The target was a PDZ domain-containing protein from Euteleostomi.

Target sequence: SESKWFLLSFQLIAVSLCGGAPWGFTLRGGREHGEPLIITKVEEGSKAAAVRLQAGDELININDVPLSGYRQEAICLVKGSHKTLTLVVKR

Starting minibinder: QFSQRQLNLMKAAIVRAAMRAIAAGDDAMLRRLRRQMREVYRADDPEMSEEEVRRRADDIVNEAIEANRGGNSGREDYYL

Co-folded model of the target and the binder:
Amino acid sequence: SESKWFLLSFQLIAVSLCGGAPWGFTLRGGREHGEPLIITKVEEGSKAAAVRLQAGDELININDVPLSGYRQEAICLVKGSHKTLTLVVKR
Amino acid sequence: QFSQRQLNLMKAAIVRAAMRAIAAGDDAMLRRLRRQMREVYRADDPEMSEEEVRRRADDIVNEAIEANRGGNSGREDYYL
């Protein structure tokens, strides 16, 4: 029925950023603190803004790698990206 | 030879192995992982200078080390 299809309280959104760091977003939280990894700011005019990444997005995949949720792993994986960065976020 | 997807997975595997090696105090493994990361960056971008390859590979492993010692243990915003 129609009520089954308001579907999940969230959407999964894949974005690809190009051109190298800085990508133009901030990351907060992490499993180290019992918290999800959340994008908290997207800098206007940045690569992140160009692909419509948004504050409040939960980061769940970097470069086709499902994240453990640990903040330090995620930071290392983003910083390890050179020319491109592909993210999947939960919105 | 390696696709971008394969290179990304290799980088992730090395990051995860580095975090495990740090937790185990395995410095020999960390030296090996730095060399492997340099090989991955060389494959990823043949235009990158050897100096930049070394710097990037070391920066990632050093980032993992600092996290284990509480350098990035806070939950505050981290700009990327």
């Amino acid at each position: 029925s129609e009520s089954k299809w308001f579907l999940l309280s969230f959407q999964l959104i894949a974005v690809s950023l190009c051109g190298g760091a800085p990508w133009g977003f901030t990351l907060r939280g992490g499993r180290e603190h019992g918290e999800p990894l959340i994008i908290t700011k997207v800098e206007e005019g940045s690569k992140a803004a160009a692909v419509r990444l948004q504050a409040g997005d939960e980061l769940i995949n970097i470069n086709d790698v499902p994240l453990s949720g640990y903040r330090q792993e995620a930071i290392c994986l983003v910083k390890g990206s050179h020319k491109t960065l592909t993210l999947v976020v939960k919105r | 030879q390696f696709s971008q997807r394969q290179l990304n997975l290799m980088k992730a595997a090395i990051v995860r192995a580095a975090m495990r090696a740090i937790a185990a105090g395995d410095d020999a493994m960390l030296r090996r992982l730095r060399r492997q990361m340099r090989e991955v960056y060389r494959a990823d971008d043949p235009e990158m200078s050897e100096e930049e390859v070394r710097r990037r590979a070391d920066d990632i492993v050093n980032e993992a080390i600092e996290a284990n010692r509480g350098g990035n243990s806070g939950r505050e915003d981290y700009y990327l």

Nothing was measured in a lab: every structure and every outcome was a computer prediction.

The first candidate was N8Q+R75K. The binder's N8 rested against the target's N63, while R75, in the binder's tail, made a salt bridge to target E35, lay against H33 and shared a backbone hydrogen bond with G29. Predicted binding was far weaker. Q8 still reached N63, but K75 lost the arginine's partners and only grazed target R28. That pointed to the tail mutation, although neither was tested alone.

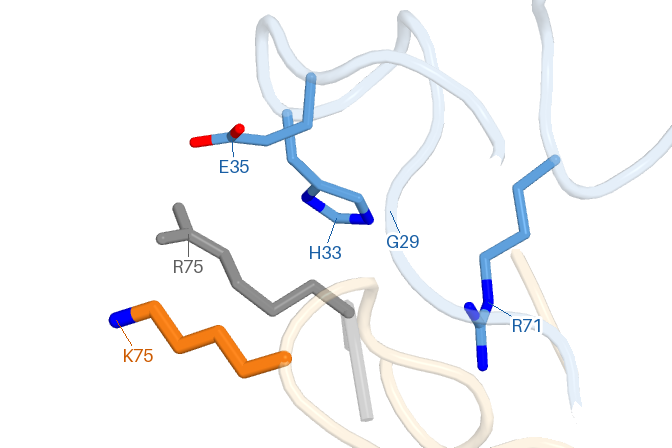
R75K near target G29, H33, E35 and R71, with the old side chain gray, the new one orange and target residues blue. These views use one predicted model apiece and draw its polar contacts as dashes; only those that persist from model to model count as bonds in the text.

Next came Y41L, in the binder's second helix, where the tyrosine hydrogen-bonded to the backbone of target G80. The modelled interaction stayed about the same. Leucine made no lasting contact, but binder N8 and R56 gained hydrogen bonds to the target's backbone, which may have compensated.

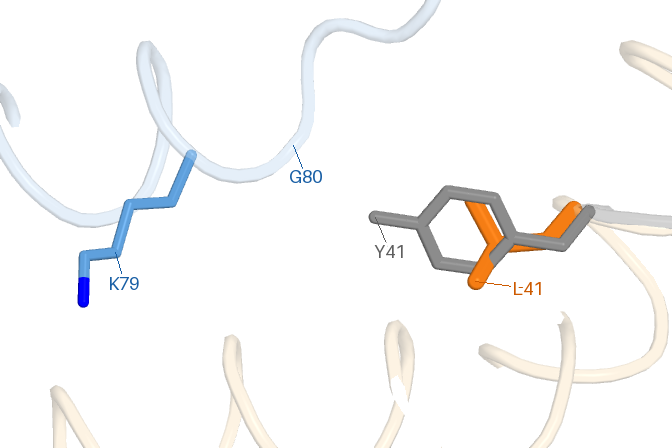
Y41L beside target K79 and G80.

G74Q changed a tail glycine whose backbone bonded to target R71. Predicted affinity hardly moved. The glutamine's backbone bonded to target H33 instead, suggesting that a side chain added little here.

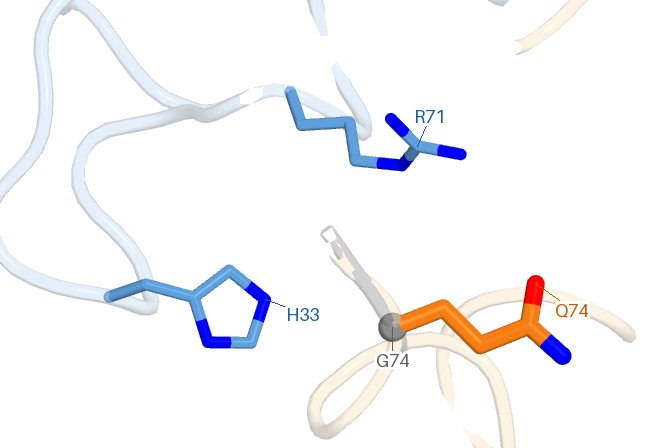
G74Q with target H33 and R71.

I22A shortened a first-helix residue that had no stable contact with the target. This candidate was more likely to bind, by the model, and became the best design so far. Alanine made no stable contact either, so the contacts did not explain the gain.

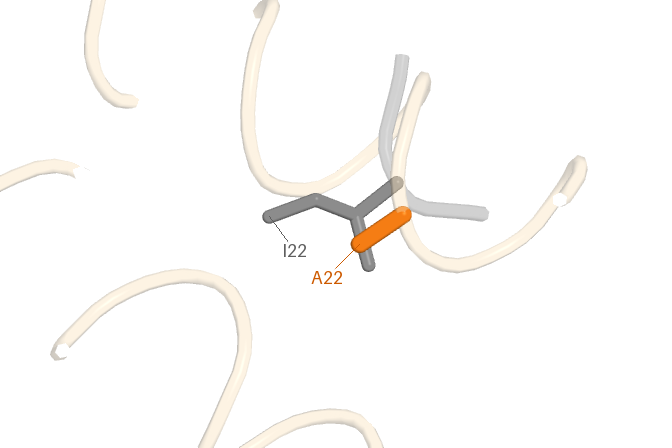
I22A, with no target residue close enough to show.

On that background, N72Q lengthened a binder loop residue that only brushed target R71. The calculation had no real preference, and the mutation was left behind. Glutamine found no steady partner, and there had probably been little to lose.

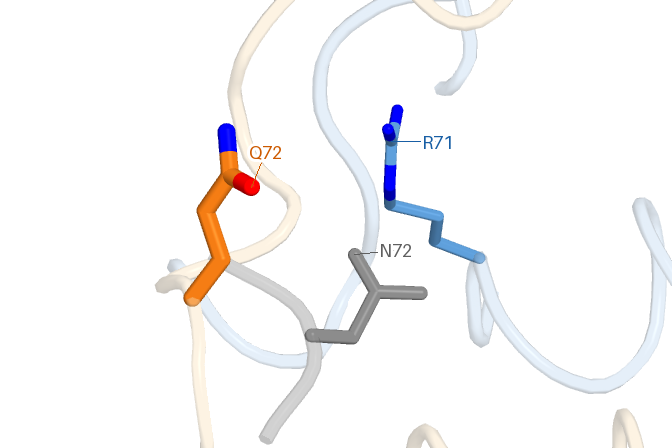
N72Q near target R71.

D45P replaced a loop aspartate that lay against target H82 and hydrogen-bonded to it. Predicted binding was essentially unchanged. Proline gave up those contacts, so they appeared dispensable, but with no gain D45 stayed.

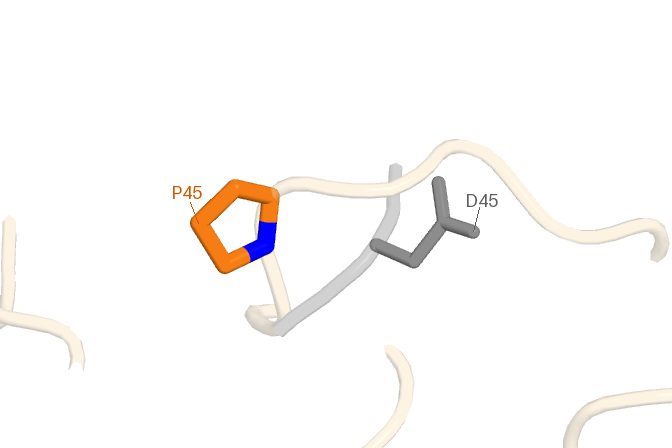
D45P, with the old binder laid onto the new pose and no target residue in range.

K11Y+E63V altered two helices. Binder K11 bonded to the backbone of target G80, and binder E63 leaned on target I75 and C76 while forming a salt bridge with K79. Predicted affinity fell. Y11 kept the G80 bond and added contact with target L77. V63 touched C76 and K79 but could not pair charges, and binder Y78 also lost its hydrogen bond to K79. Depriving that lysine of polar partners was a plausible cause.

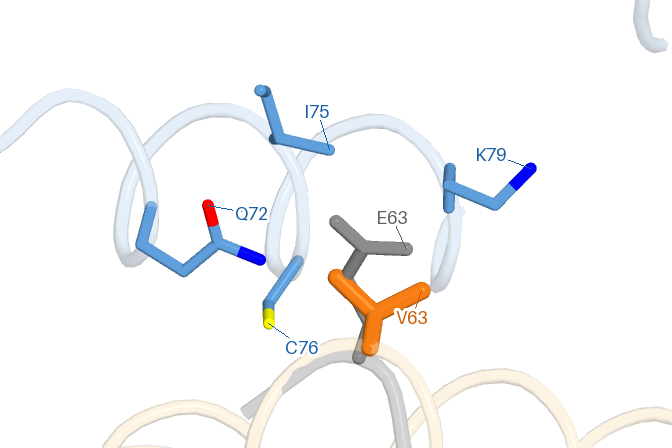
E63V among target Q72, I75, C76 and K79.

K11G+E52L changed the same G80-bonding lysine, along with a glutamate that skimmed target H82. The modelled interaction held level. Neither new residue kept a contact, while binder Q4 picked up target T84. K11 thus seemed expendable, which cast more suspicion on E63V in the previous pair.

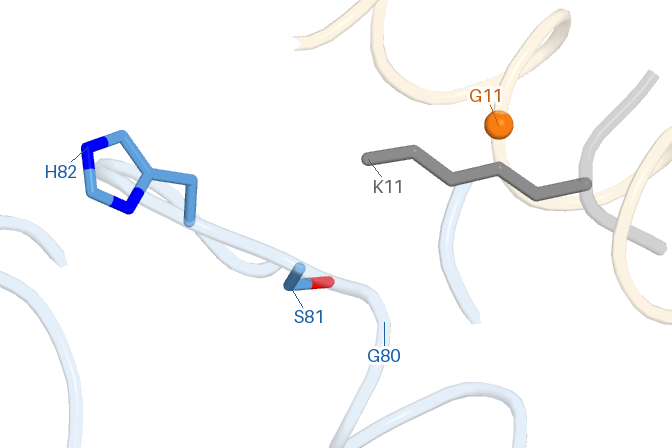
K11G near target G80, S81 and H82.

Y78W enlarged a tail residue that paired its backbone with target L27, rested on I75 and hydrogen-bonded to K79. By the model, binding was about as likely as before. Tryptophan lost the K79 bond but preserved the other contacts, so backbone pairing and an aromatic ring may have been enough.

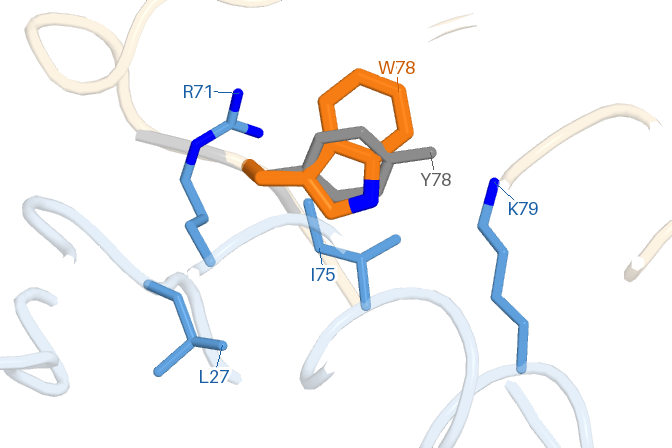
Y78W with target L27, R71, I75 and K79.

In R5Q+A64I, both original residues made only glancing contact, R5 with target D64 and the third helix's A64 with target Q72 and C76. The calculation favored the pair, and both mutations joined I22A in the best design so far. Q5 had no steady partner, whereas I64 settled against C76, as did binder I60. Better hydrophobic packing on the target's helix was the likely reason, though R5Q could have contributed.

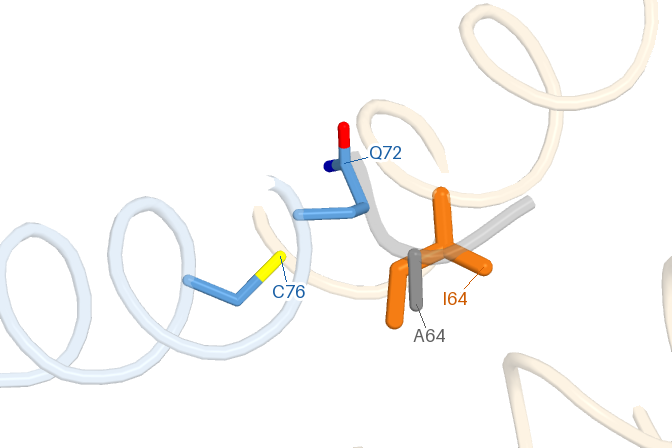
A64I facing target Q72 and C76.

A12Y+I64N changed a small residue nestled against target V65 and L77, together with the isoleucine on C76. The modelled interaction got much weaker. Y12 lay against target E73 and C76 instead, N64 made no lasting contact, and binder N8, V15 and R16 each lost an interaction. The bulky ring may have displaced the first helix, while the polar asparagine gave up hydrophobic packing.

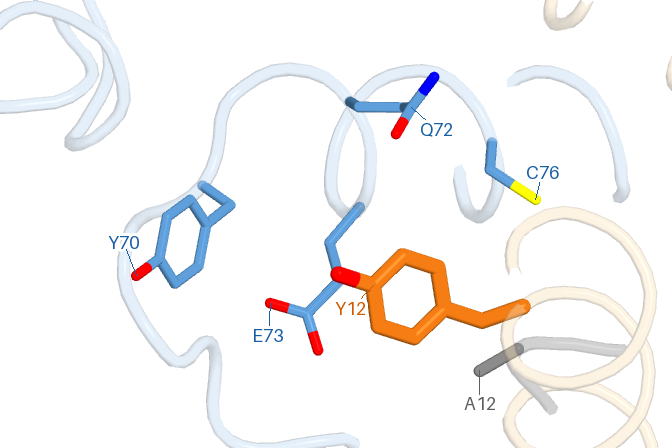
A12Y near target Y70, Q72, E73 and C76, with the old binder laid onto the new pose.

I64Q+S73Y replaced that C76-contacting isoleucine and a loop serine that grazed target H33. Predicted affinity fell sharply. Q64 turned to hydrogen-bond with target Q72, and Y73 spread across R71, Q72 and I75. As in the previous candidate, a polar residue at binder position 64 had left C76, a suggestive pattern even though each came with a second mutation.

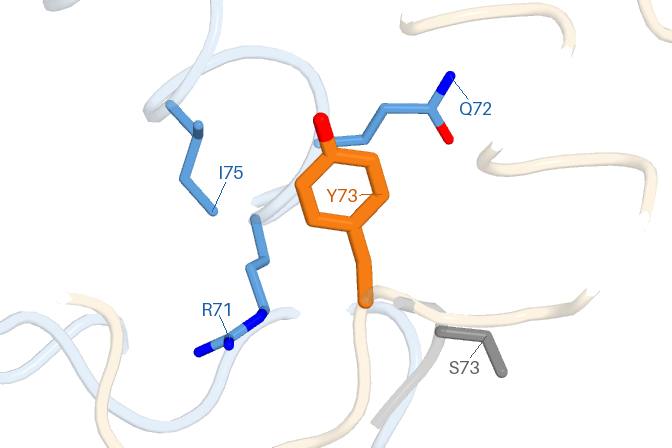
S73Y with target R71, Q72 and I75.

L80Y changed the binder's C-terminal residue, whose backbone bonded to target W23 and F25 and whose side chain sat among F25, L27, V78 and K79. Predicted binding was weaker. Tyrosine stayed in the pocket and even added hydrogen bonds to the backbone of target G24, A74 and I75. This largely hydrophobic pocket presumably suited leucine better than a larger ring with a polar tip.

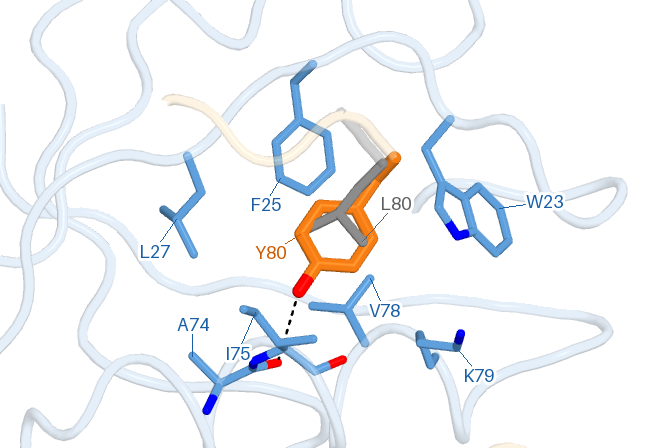
L80Y among target W23, F25, L27, A74, I75, V78 and K79.

R16M+R56H exchanged two arginines. R16 had a salt bridge to target E73 and a bond to the backbone of P66, while R56 touched and hydrogen-bonded to target H82. The calculation was roughly indifferent. H56 retained H82, and M16 lay against target Y70 and E73, so new packing may have offset the lost polar bonds.

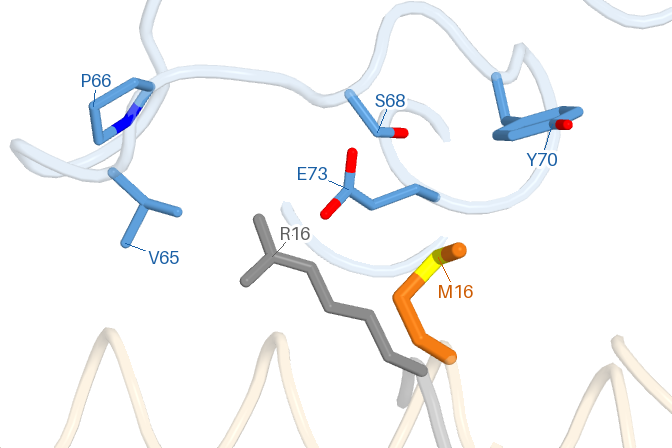
R16M near target V65, P66, S68, Y70 and E73.

Y41L+A67G revisited the tyrosine bonded to target G80 and trimmed an alanine resting on target Q72. Predicted affinity rose, and both mutations were carried forward. Each new residue only brushed its old partner, but binder R56 gained bonds to the backbone of target K79 and S81, and binder D59 met K79. The smaller side chains may have let the third helix reseat. Y41L alone had been neutral on the starting design, so the gain could have come from A67G, the combination or the changed background.

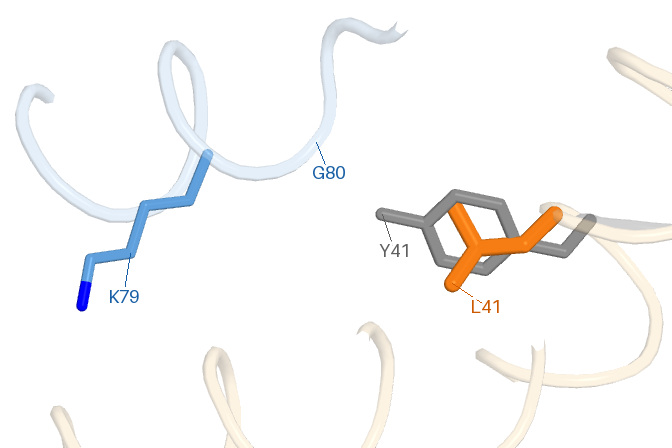
Y41L next to target K79 and G80.

S73P replaced a binder serine that by then had no steady contact. Predicted binding remained much the same. Proline reached target E32, but this loop contact apparently added little.

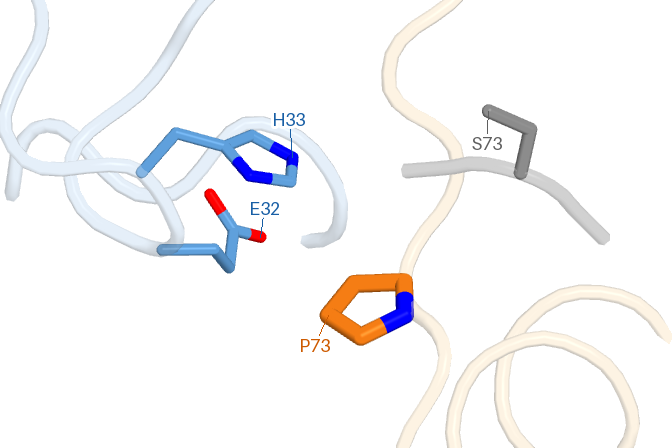
S73P near target E32 and H33, with the old binder laid onto the new pose.

R16K+D77P changed the arginine that engaged target P66 and E73, plus a tail aspartate that touched target T26, bonded to T40 and formed a salt bridge with R28. The modelled interaction was about as strong as before. K16 kept the E73 salt bridge, and P77 rested against R28. The aspartate's polar contacts therefore seemed replaceable, at least in this pairing.

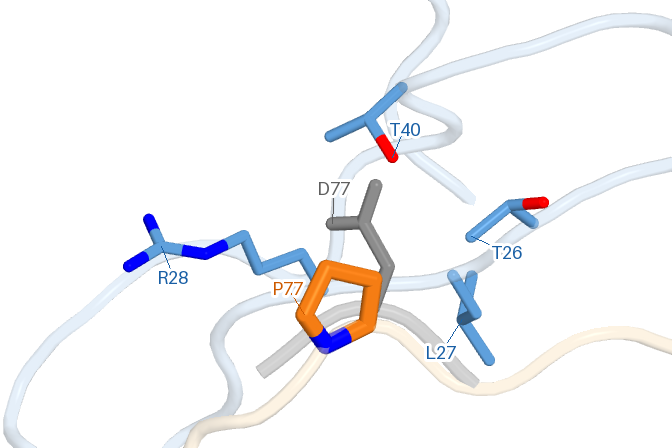
D77P with target T26, L27, R28 and T40.

Q5H+I60W altered a glutamine that skimmed target D64 and an isoleucine seated against target C76 and K79. The calculation strongly disfavored it. H5 remained peripheral, while W60 only grazed target C76 and G80, and binder R56 lost its bond to K79. Tryptophan was probably too large for this close fit, although its effect was not isolated.

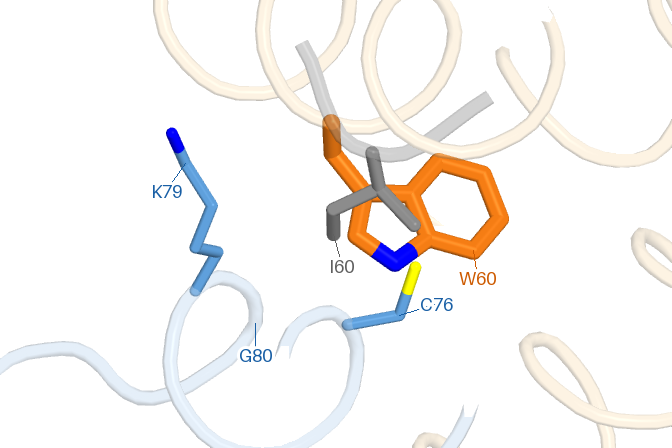
I60W near target C76, K79 and G80.

The best design overall carried R5Q+I22A+Y41L+A64I+A67G. By the model, it was far more likely to bind than the start, and its interface was predicted with confidence.

Final sequence: QFSQQQLNLMKAAIVRAAMRAAAAGDDAMLRRLRRQMREVLRADDPEMSEEEVRRRADDIVNEIIEGNRGGNSGREDYYL

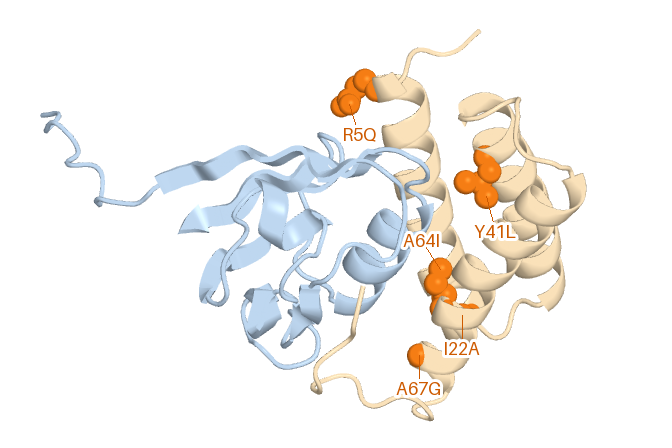
The final complex, with the target pale blue, the binder pale orange and side chains that differ from the start as orange spheres.

Taken together, the predictions favored a binder that gripped this target with both its tail and its helices. In the tail, they favored leucine over tyrosine at position 80, in the pocket by target F25 and V78. They accepted either tyrosine or tryptophan at 78, with its backbone paired to target L27, and appeared to prefer arginine at 75, reaching target E35.

On the binder's helices, the predictions favored medium-sized hydrophobic residues at 60 and 64 against target C76, a small residue at 12, and an acidic one at 63 for target K79, all inferred from paired mutations. Smaller residues at binder position 22, and at 41 and 67 together, were also favored, while 11, 16, 45, 72, 74 and 77 tolerated some change. The things to avoid, by these predictions, were bulky aromatics at 12, 60 and 80, polar side chains at 64, and loss of the salt bridges made by 63 and 75.